A glycine lies in a strand at the middle of this site on ApaG, a protein from Shewanella, with no side chain to shield its backbone from the nanobody binder.

Target sequence: MSFPIDSIKIKVESHFLAQQSSLLEGKYVFSYTVTIVNLSDINVTLKSRHWIITDANGAESQVKGPGVVGETPTIAPNNAYQYTSGTVFETPVGFMHGRYTMESGLGETFEASIPSFRLAMPGVMQ

Starting nanobody: QVQLVESGGGLVQPGGSLRLSCAASGSNFFLFDAGWYRQAPGEQRESVASMDFLFNTNYADSVKGRFTISRDNAKNTVALQMNSLKPEDTAVYYCHAVLNAFGQRQSYWGQGTQVTVSS

The two are predicted to dock like this:
């Protein structure tokens, strides 16, 4: 029986950081907070992350690495893990999506998709 | 890749003031959690003041009300204003920065600057 991937719920909230941004230098800084909820009956461990990042000019970049914010958290059944990180765009609008590689308490490796979300400076119409 | 250089240390009398500065090079400083640690001879390094990239601050109880951390992203600097200095504030002060971007954390340390509070 494969792990029920739909039991892992991922939500991302982002915020424009005006004081950290420099419009003159074309640097648009955002925070994003990821919440991962484990609705299964089994522990899951976050092993690695893969971000796909697209700016308003269509330029794409990717970031891969072990864990998140220096951690490889294990999320117990009916519990959540939350973390906040930052990103910088050279356009006032951008998009992020990706996946986490996770491992169940029974040793099964799977990918949990991170839904696409928009990051935009307030007042930008796109 | 990122280098941190402290300045502003020195000798000061009790009750005096100093302003430490830390200049960063080689990366975008506005995604850094930044702070100051200190270490006296024979003691463990301890956190003094910090400011995350969201500008939330934390202070050690022993310095609250006397020390103020600030940052200037245009100059890529973080500063520690130290007022009402006491002999127990004598230590080497280290700038510490943590890049917190794209779900990665990467730590950098300065070389340290000596602060001596003595009459």
């Amino acid at each position: 029986m494969s792990f029920p991937i739909d039991s892992i719920k991922i939500k991302v909230e982002s915020h424009f950081l005006a004081q950290q941004s420099s419009l003159l230098e074309g640097k648009y800084v955002f925070s994003y907070t990821v919440t991962i909820v484990n609705l299964s009956d089994i522990n899951v461990t976050l092993k690695s992350r893969h971000w796909i990042i697209t700016d308003a000019n269509g330029a794409e970049s990717q970031v891969k690495g072990p864990g998140v914010v220096g951690e490889t958290p294990t999320i117990a059944p009916n519990n959540a893990y939350q973390y906040t990180s930052g990103t910088v765009f050279e356009t006032p609008v951008g998009f992020m999506h990706g996946r986490y590689t996770m491992e169940s308490g029974l040793g099964e490796t799977f990918e949990a998709s991170i839904p696409s979300f928009r990051l935009a400076m307030p007042g930008v119409m796109q | 890749q990122v280098q941190l250089v402290e300045s502003g240390g020195g000798l000061v009398q009790p009750g005096g003031s100093l302003r430490l500065s830390c200049a960063a090079s080689g990366s975008n400083f506005f995604l850094f959690d930044a702070g100051w640690y200190r270490q006296a001879p024979g003691e463990q390094r301890e956190s003094v003041a910090s400011m995350d990239f969201l500008f939330n601050t934390n202070y050690a109880d022993s310095v609250k009300g006397r020390f103020t951390i600030s940052r200037d992203n245009a100059k890529n600097t973080v500063a520690l204003q130290m007022n009402s200095l006491k002999p127990e504030d004598t230590a080497v002060y280290y700038c510490h920065a943590v890049l917190n971007a794209f779900g990665q954390r990467q730590s950098y340390w300065g070389q340290g600057t000596q602060v001596t509070v003595s009459s």

Every structure and every effect on binding here is a computational judgment of a predicted interface, not a measurement. Numbering is sequential along each chain and follows no antibody scheme.

That glycine is target G86, and binder N100 and F102 in CDR3 pair with its backbone. CDR2 covers target L17, Q19 and Q20, while CDR1 reaches target V29 and V88. Edits are always to the binder, and each mutant is made from the parent sequence, the best design so far.

The first mutant combines A101->Y and Q104->G in CDR3. A101 grazes target S85 and G86, and Q104 grazes target R49 and S85. The takeaway for this pair is that predicted binding improves. Both new residues still make only glancing contact. Binder F102 gains packing on target M96 but loses its hydrogen bond to S85, and binder N100 loses its bonds to target S85 and G86. The loop may be settling differently, though neither edit can be credited alone. Both enter the parent sequence.

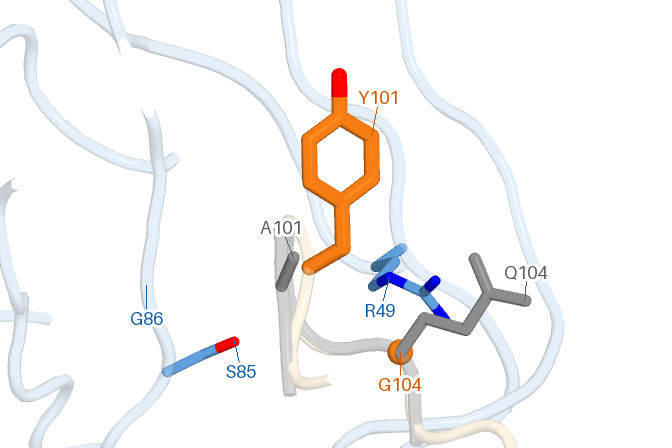
A101->Y and Q104->G, with old side chains in gray, new ones in orange, and target R49, S85 and G86 in blue. Only one of the repeated predictions is pictured each time, with dashes for its possible hydrogen bonds; the description keeps to bonds found in a majority of the models.

Next come Y101->L and G103->S. Y101 brushes target R49, S85 and G86, while the G103 backbone hydrogen-bonds to target Y32, V69 and S85. Predicted binding by this mutant trails far behind that of the parent sequence, and the binder cannot be placed reliably. A side chain at 103 may crowd a closely held turn, but the leucine could also contribute.

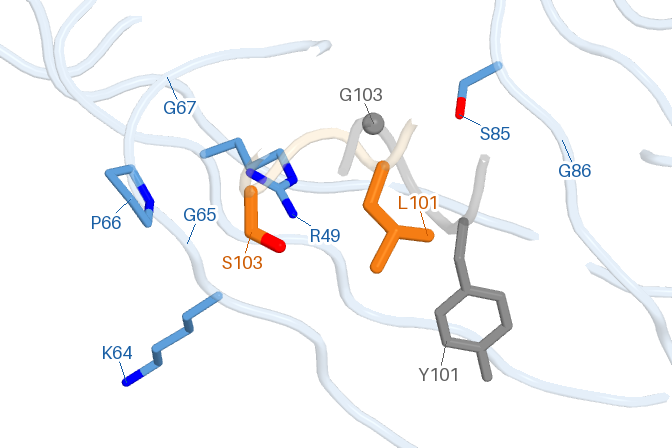
G103->S and Y101->L laid onto the parent's pose, near target R49, S85 and G86.

F53->P replaces a CDR2 residue that rests on target L17, S85 and G86 and hydrogen-bonds through its backbone to Q20. For this edit, the model expects binding to fall sharply. No dependable pose emerges. Proline removes the aromatic face and constrains the backbone, and either change could unseat the loop.

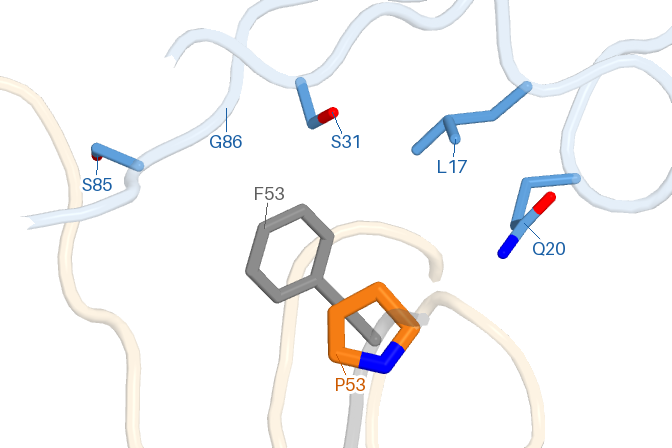
F53->P laid onto the parent's pose, among target L17, Q20, S31, S85 and G86.

F53->K and F102->A replace two rings, the first lying by target L17 and the second against target I53, V63, T87 and M96. Given these edits, computed binding drops steeply. The complex is too uncertain to read contacts from. A charge on the largely nonpolar patch under position 53 is a plausible cause, though the two effects are not separated.

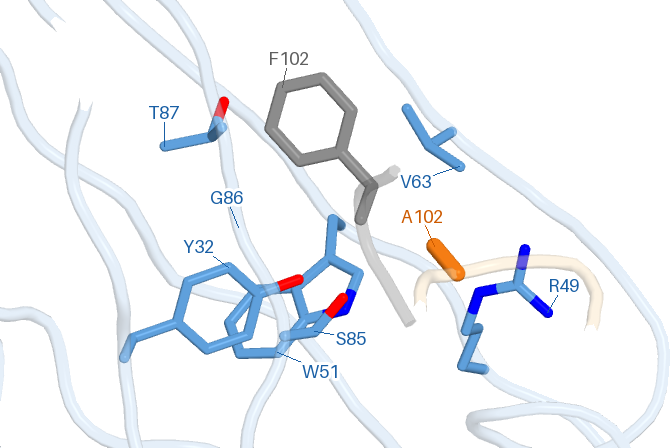
F102->A with target Y32, R49, W51, V63 and T87.

The next mutant carries F55->N, G103->F and G104->E. F55 lies against target Q19 and Q20, G103 bonds to target Y32, V69 and S85, and G104 skims target R49 and S85. The predicted binding outlook is strongly negative. With no trustworthy pose, lost packing at 55 and excess bulk at 103 are only candidate explanations.

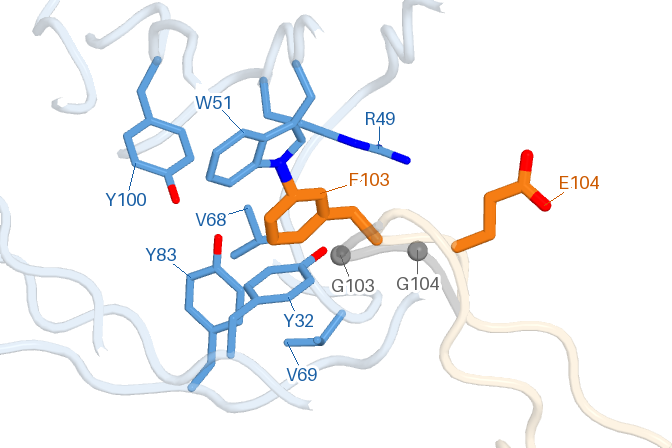
G103->F and G104->E near target Y32, R49, W51, V69 and Y83.

N28->Y alters a CDR1 residue that only just reaches target K27. As modeled, it appears to enhance binding greatly. Y28 now sits against target V88, while binder L31 lets go of that valine and binder F30 leaves target K27. The ring probably covers a hydrophobic spot that the short, polar asparagine cannot. Y28 joins the parent sequence.

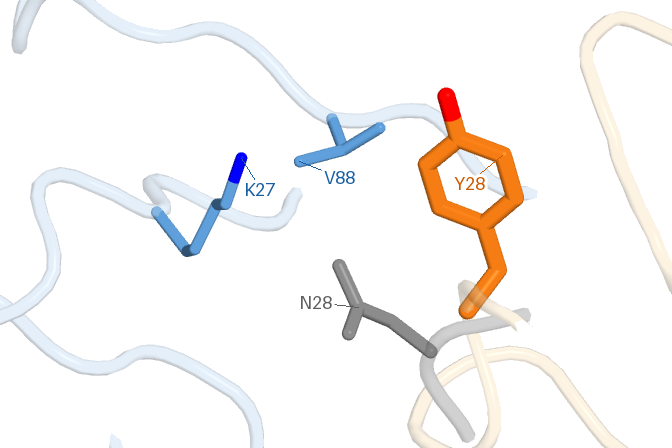
N28->Y beside target K27 and V88.

F30->D, F55->G and Y101->A come together. Binder F30 touches target Q20, V29 and V88, F55 covers target Q19 and Q20, and Y101 lies loosely around target G86. The takeaway here is that predicted binding deteriorates badly. D30 keeps Q20 and forms a salt bridge with target K27 but leaves both valines, G55 has no lasting contact, and A101 remains peripheral. CDR3 gains backbone hydrogen bonds while losing target M96. The new polar contacts apparently cannot repay the lost packing.

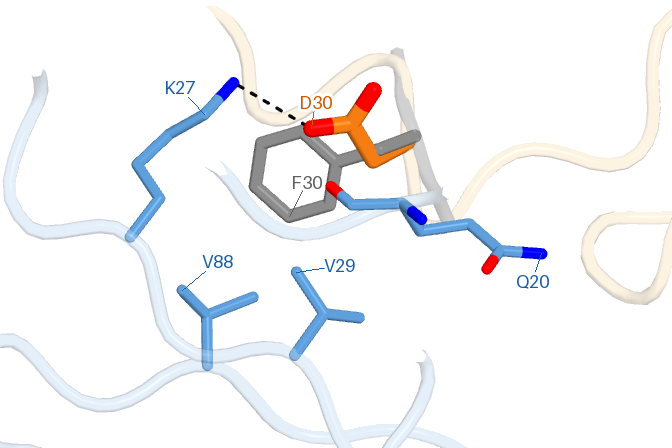
F30->D with target Q20, K27, V29 and V88.

Another mutant has F30->P, F53->W and G104->L. Binder F30 meets target Q20, V29 and V88, F53 spans target L17, S31, S85 and G86, and G104 hardly reaches the target. Predicted binding resembles that of the parent sequence, which is retained. W53 reproduces the phenylalanine's contacts, and L104 stays marginal. P30 keeps only Q20, but binder Y28 picks up target K27, V29 and a hydrogen bond to the Q20 backbone, perhaps compensating.

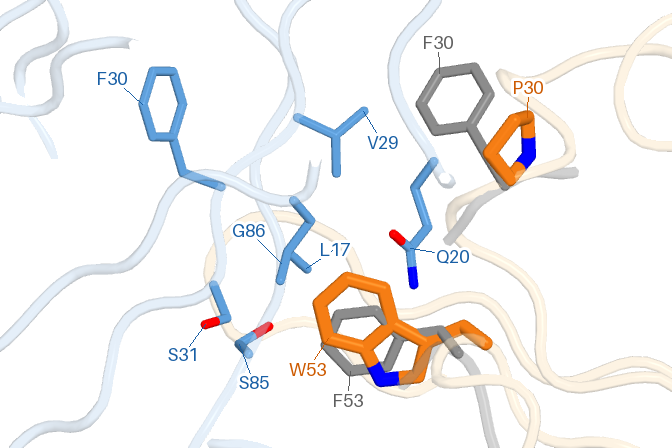
F53->W and F30->P near target L17, Q20, V29, S31 and G86.

F55->L changes only the ring resting on target Q19 and Q20. Here the model expects binding to fall. L55 touches the same two glutamines, so the contacts do not explain the loss. A flat ring may simply cover their amides better than a branched side chain does.

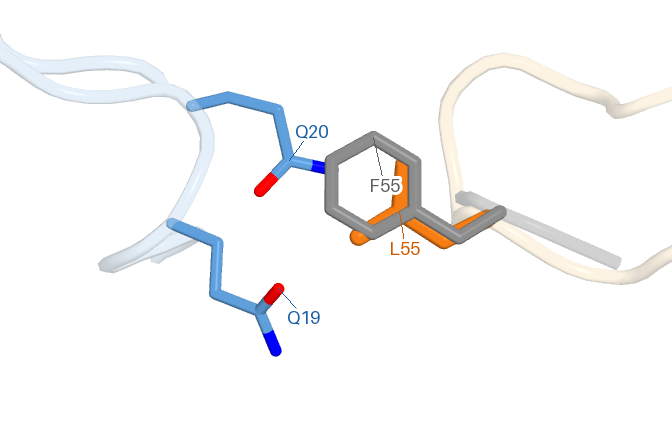
F55->L against target Q19 and Q20.

F30->W and G103->E alter the ring on target Q20, V29 and V88 and the glycine bonded to target Y32, V69 and S85. With this pair, modeled binding drops heavily. W30 trades V88 for target K27. E103 forms a salt bridge with target R49, hydrogen-bonds to Y32 and W51, and presses against V68 and Y83. These contacts look favorable, but burying a carboxylate may cost more than they return, and the tryptophan may share the blame.

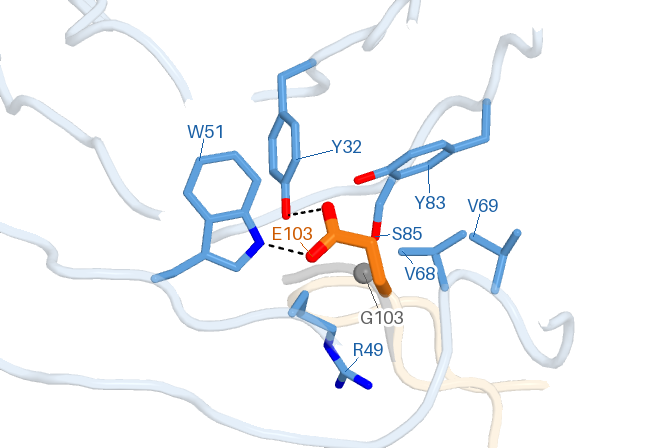
G103->E among target Y32, R49, W51, V68 and Y83.

F53->H, F55->M and Y101->M replace the rings on target L17, on target Q19 and Q20, and loosely beside target G86, respectively. The computed outlook for binding is very unfavorable. The binder finds no convincing position, possibly because both CDR2 contacts weaken at once.

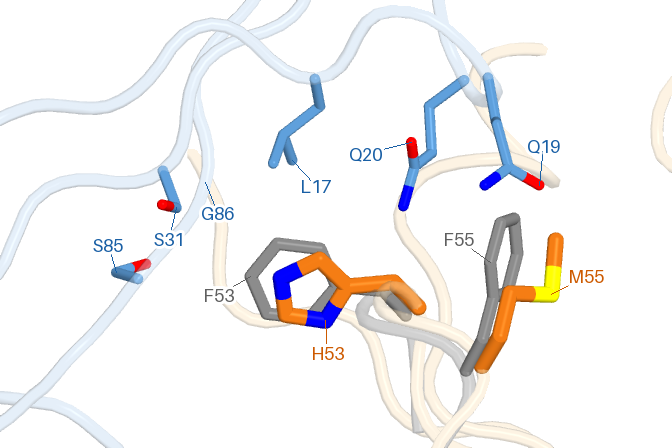
F53->H and F55->M laid onto the parent's pose, by target L17, Q19 and Q20.

L31->F, F53->Y and G103->A follow. L31 touches target G86, F53 covers the patch around target L17, and G103 bonds to target Y32, V69 and S85. In the model, this combination appears to impair binding severely. Its placement is unreliable. Even a methyl group may be unwelcome at 103, although the two enlarged side chains could also be responsible.

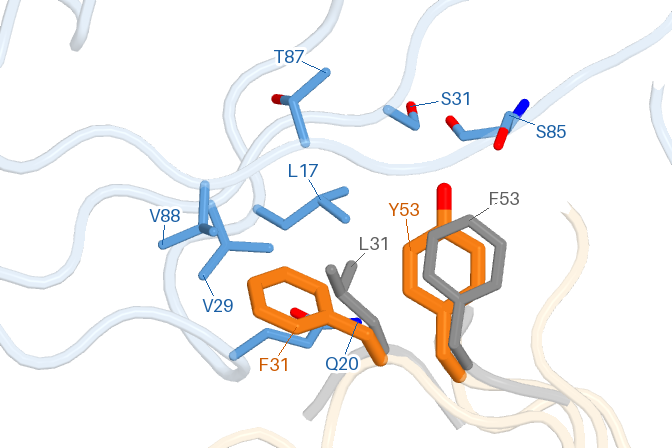
F53->Y and L31->F laid onto the parent's pose, near target L17, S31, T87 and V88.

F102->Y adds a hydroxyl to the ring lodged against target I53, V63, T87 and M96. The takeaway is that predicted binding holds steady. Y102 keeps those contacts and adds a hydrogen bond to T87, which may only offset the cost of taking the hydroxyl out of water. The parent sequence keeps F102.

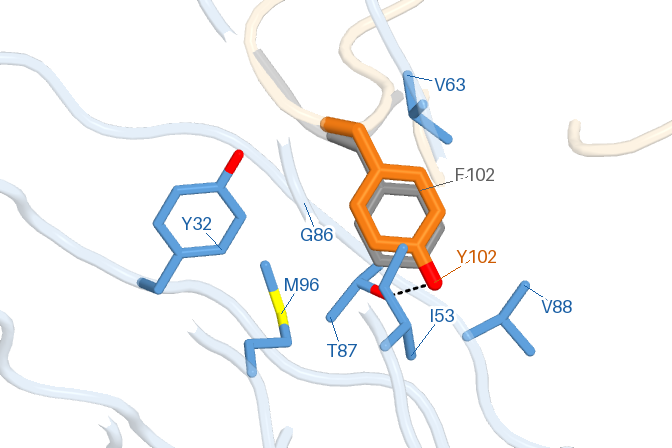
F102->Y with target I53, V63, T87 and M96.

F55->N puts a small amide in place of the ring on target Q19 and Q20. Binding by this mutant is predicted to lag far behind that of the parent sequence. N55 hydrogen-bonds to Q19 but no longer packs against either glutamine, suggesting that coverage matters more here than polar pairing.

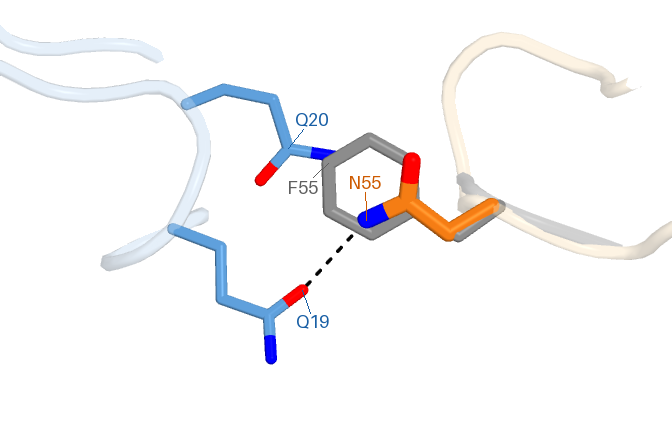
F55->N beside target Q19 and Q20.

F30->A, F55->L and F102->A replace three phenylalanines. The first contacts target Q20, V29 and V88, the second Q19 and Q20, and the third I53, V63, T87 and M96. For this set, the model expects binding to rise. A30 retains V29, L55 both glutamines, and A102 keeps V63 along with its backbone bonds to target R49 and G86. Binder Y101 now packs against target V63, binder L31 regains target V88, and binder N100 pairs again with target G86. Smaller side chains may let the loops seat more closely. Since F55->L alone is unfavorable, the gain presumably comes from the other edits or from the combination. All three are carried forward.

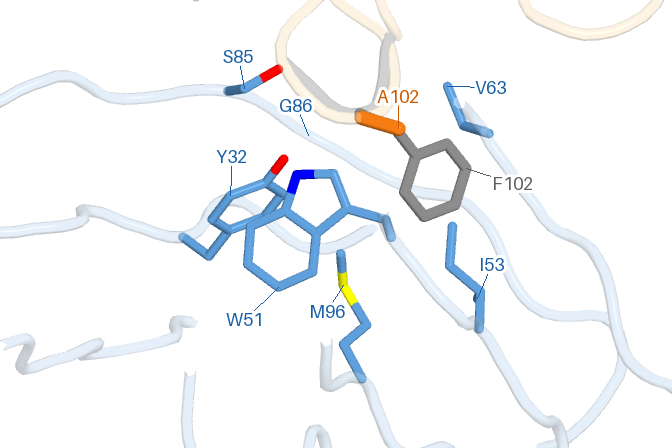
F102->A near target I53, V63, G86 and M96.

This mutant is the best design overall, with a confidently modeled interface and predicted binding far better than at the start. It carries N28->Y, F30->A, F55->L, A101->Y, F102->A and Q104->G.

Final nanobody: QVQLVESGGGLVQPGGSLRLSCAASGSYFALFDAGWYRQAPGEQRESVASMDFLLNTNYADSVKGRFTISRDNAKNTVALQMNSLKPEDTAVYYCHAVLNYAGGRQSYWGQGTQVTVSS

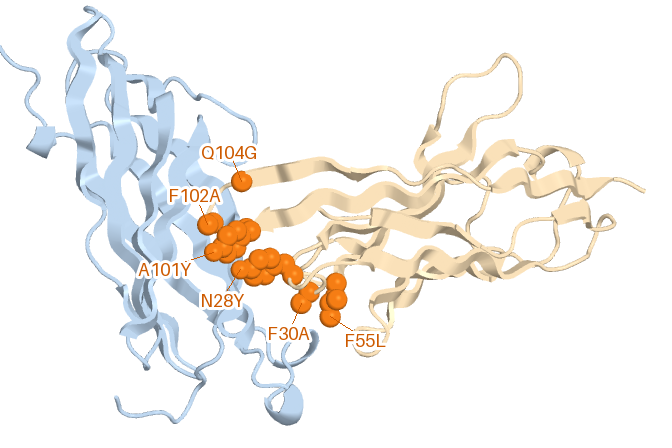
The final complex, with the target in pale blue, the binder in pale orange, and side chains that differ from the start as orange spheres.

The predictions favor a binder whose CDR3 grips through its backbone, with positions 100 and 102 paired to target G86, and glycine at 103 bonded to target Y32, V69 and S85. Every replacement of that glycine fares much worse, though always alongside other edits. Position 102 accepts phenylalanine or tyrosine, and also alanine in the final setting, where binder Y101 covers target V63 and T87.

Around this core, the predictions favor nonpolar coverage: tyrosine at 28 and leucine at 31 on target V88, phenylalanine or possibly tryptophan at 53 over target L17, and a sizable hydrophobic residue at 55 against target Q19 and Q20. Binder position 30 can be small. They argue against proline at 53, a small polar residue at 55, and giving up packing for an extra hydrogen bond or salt bridge.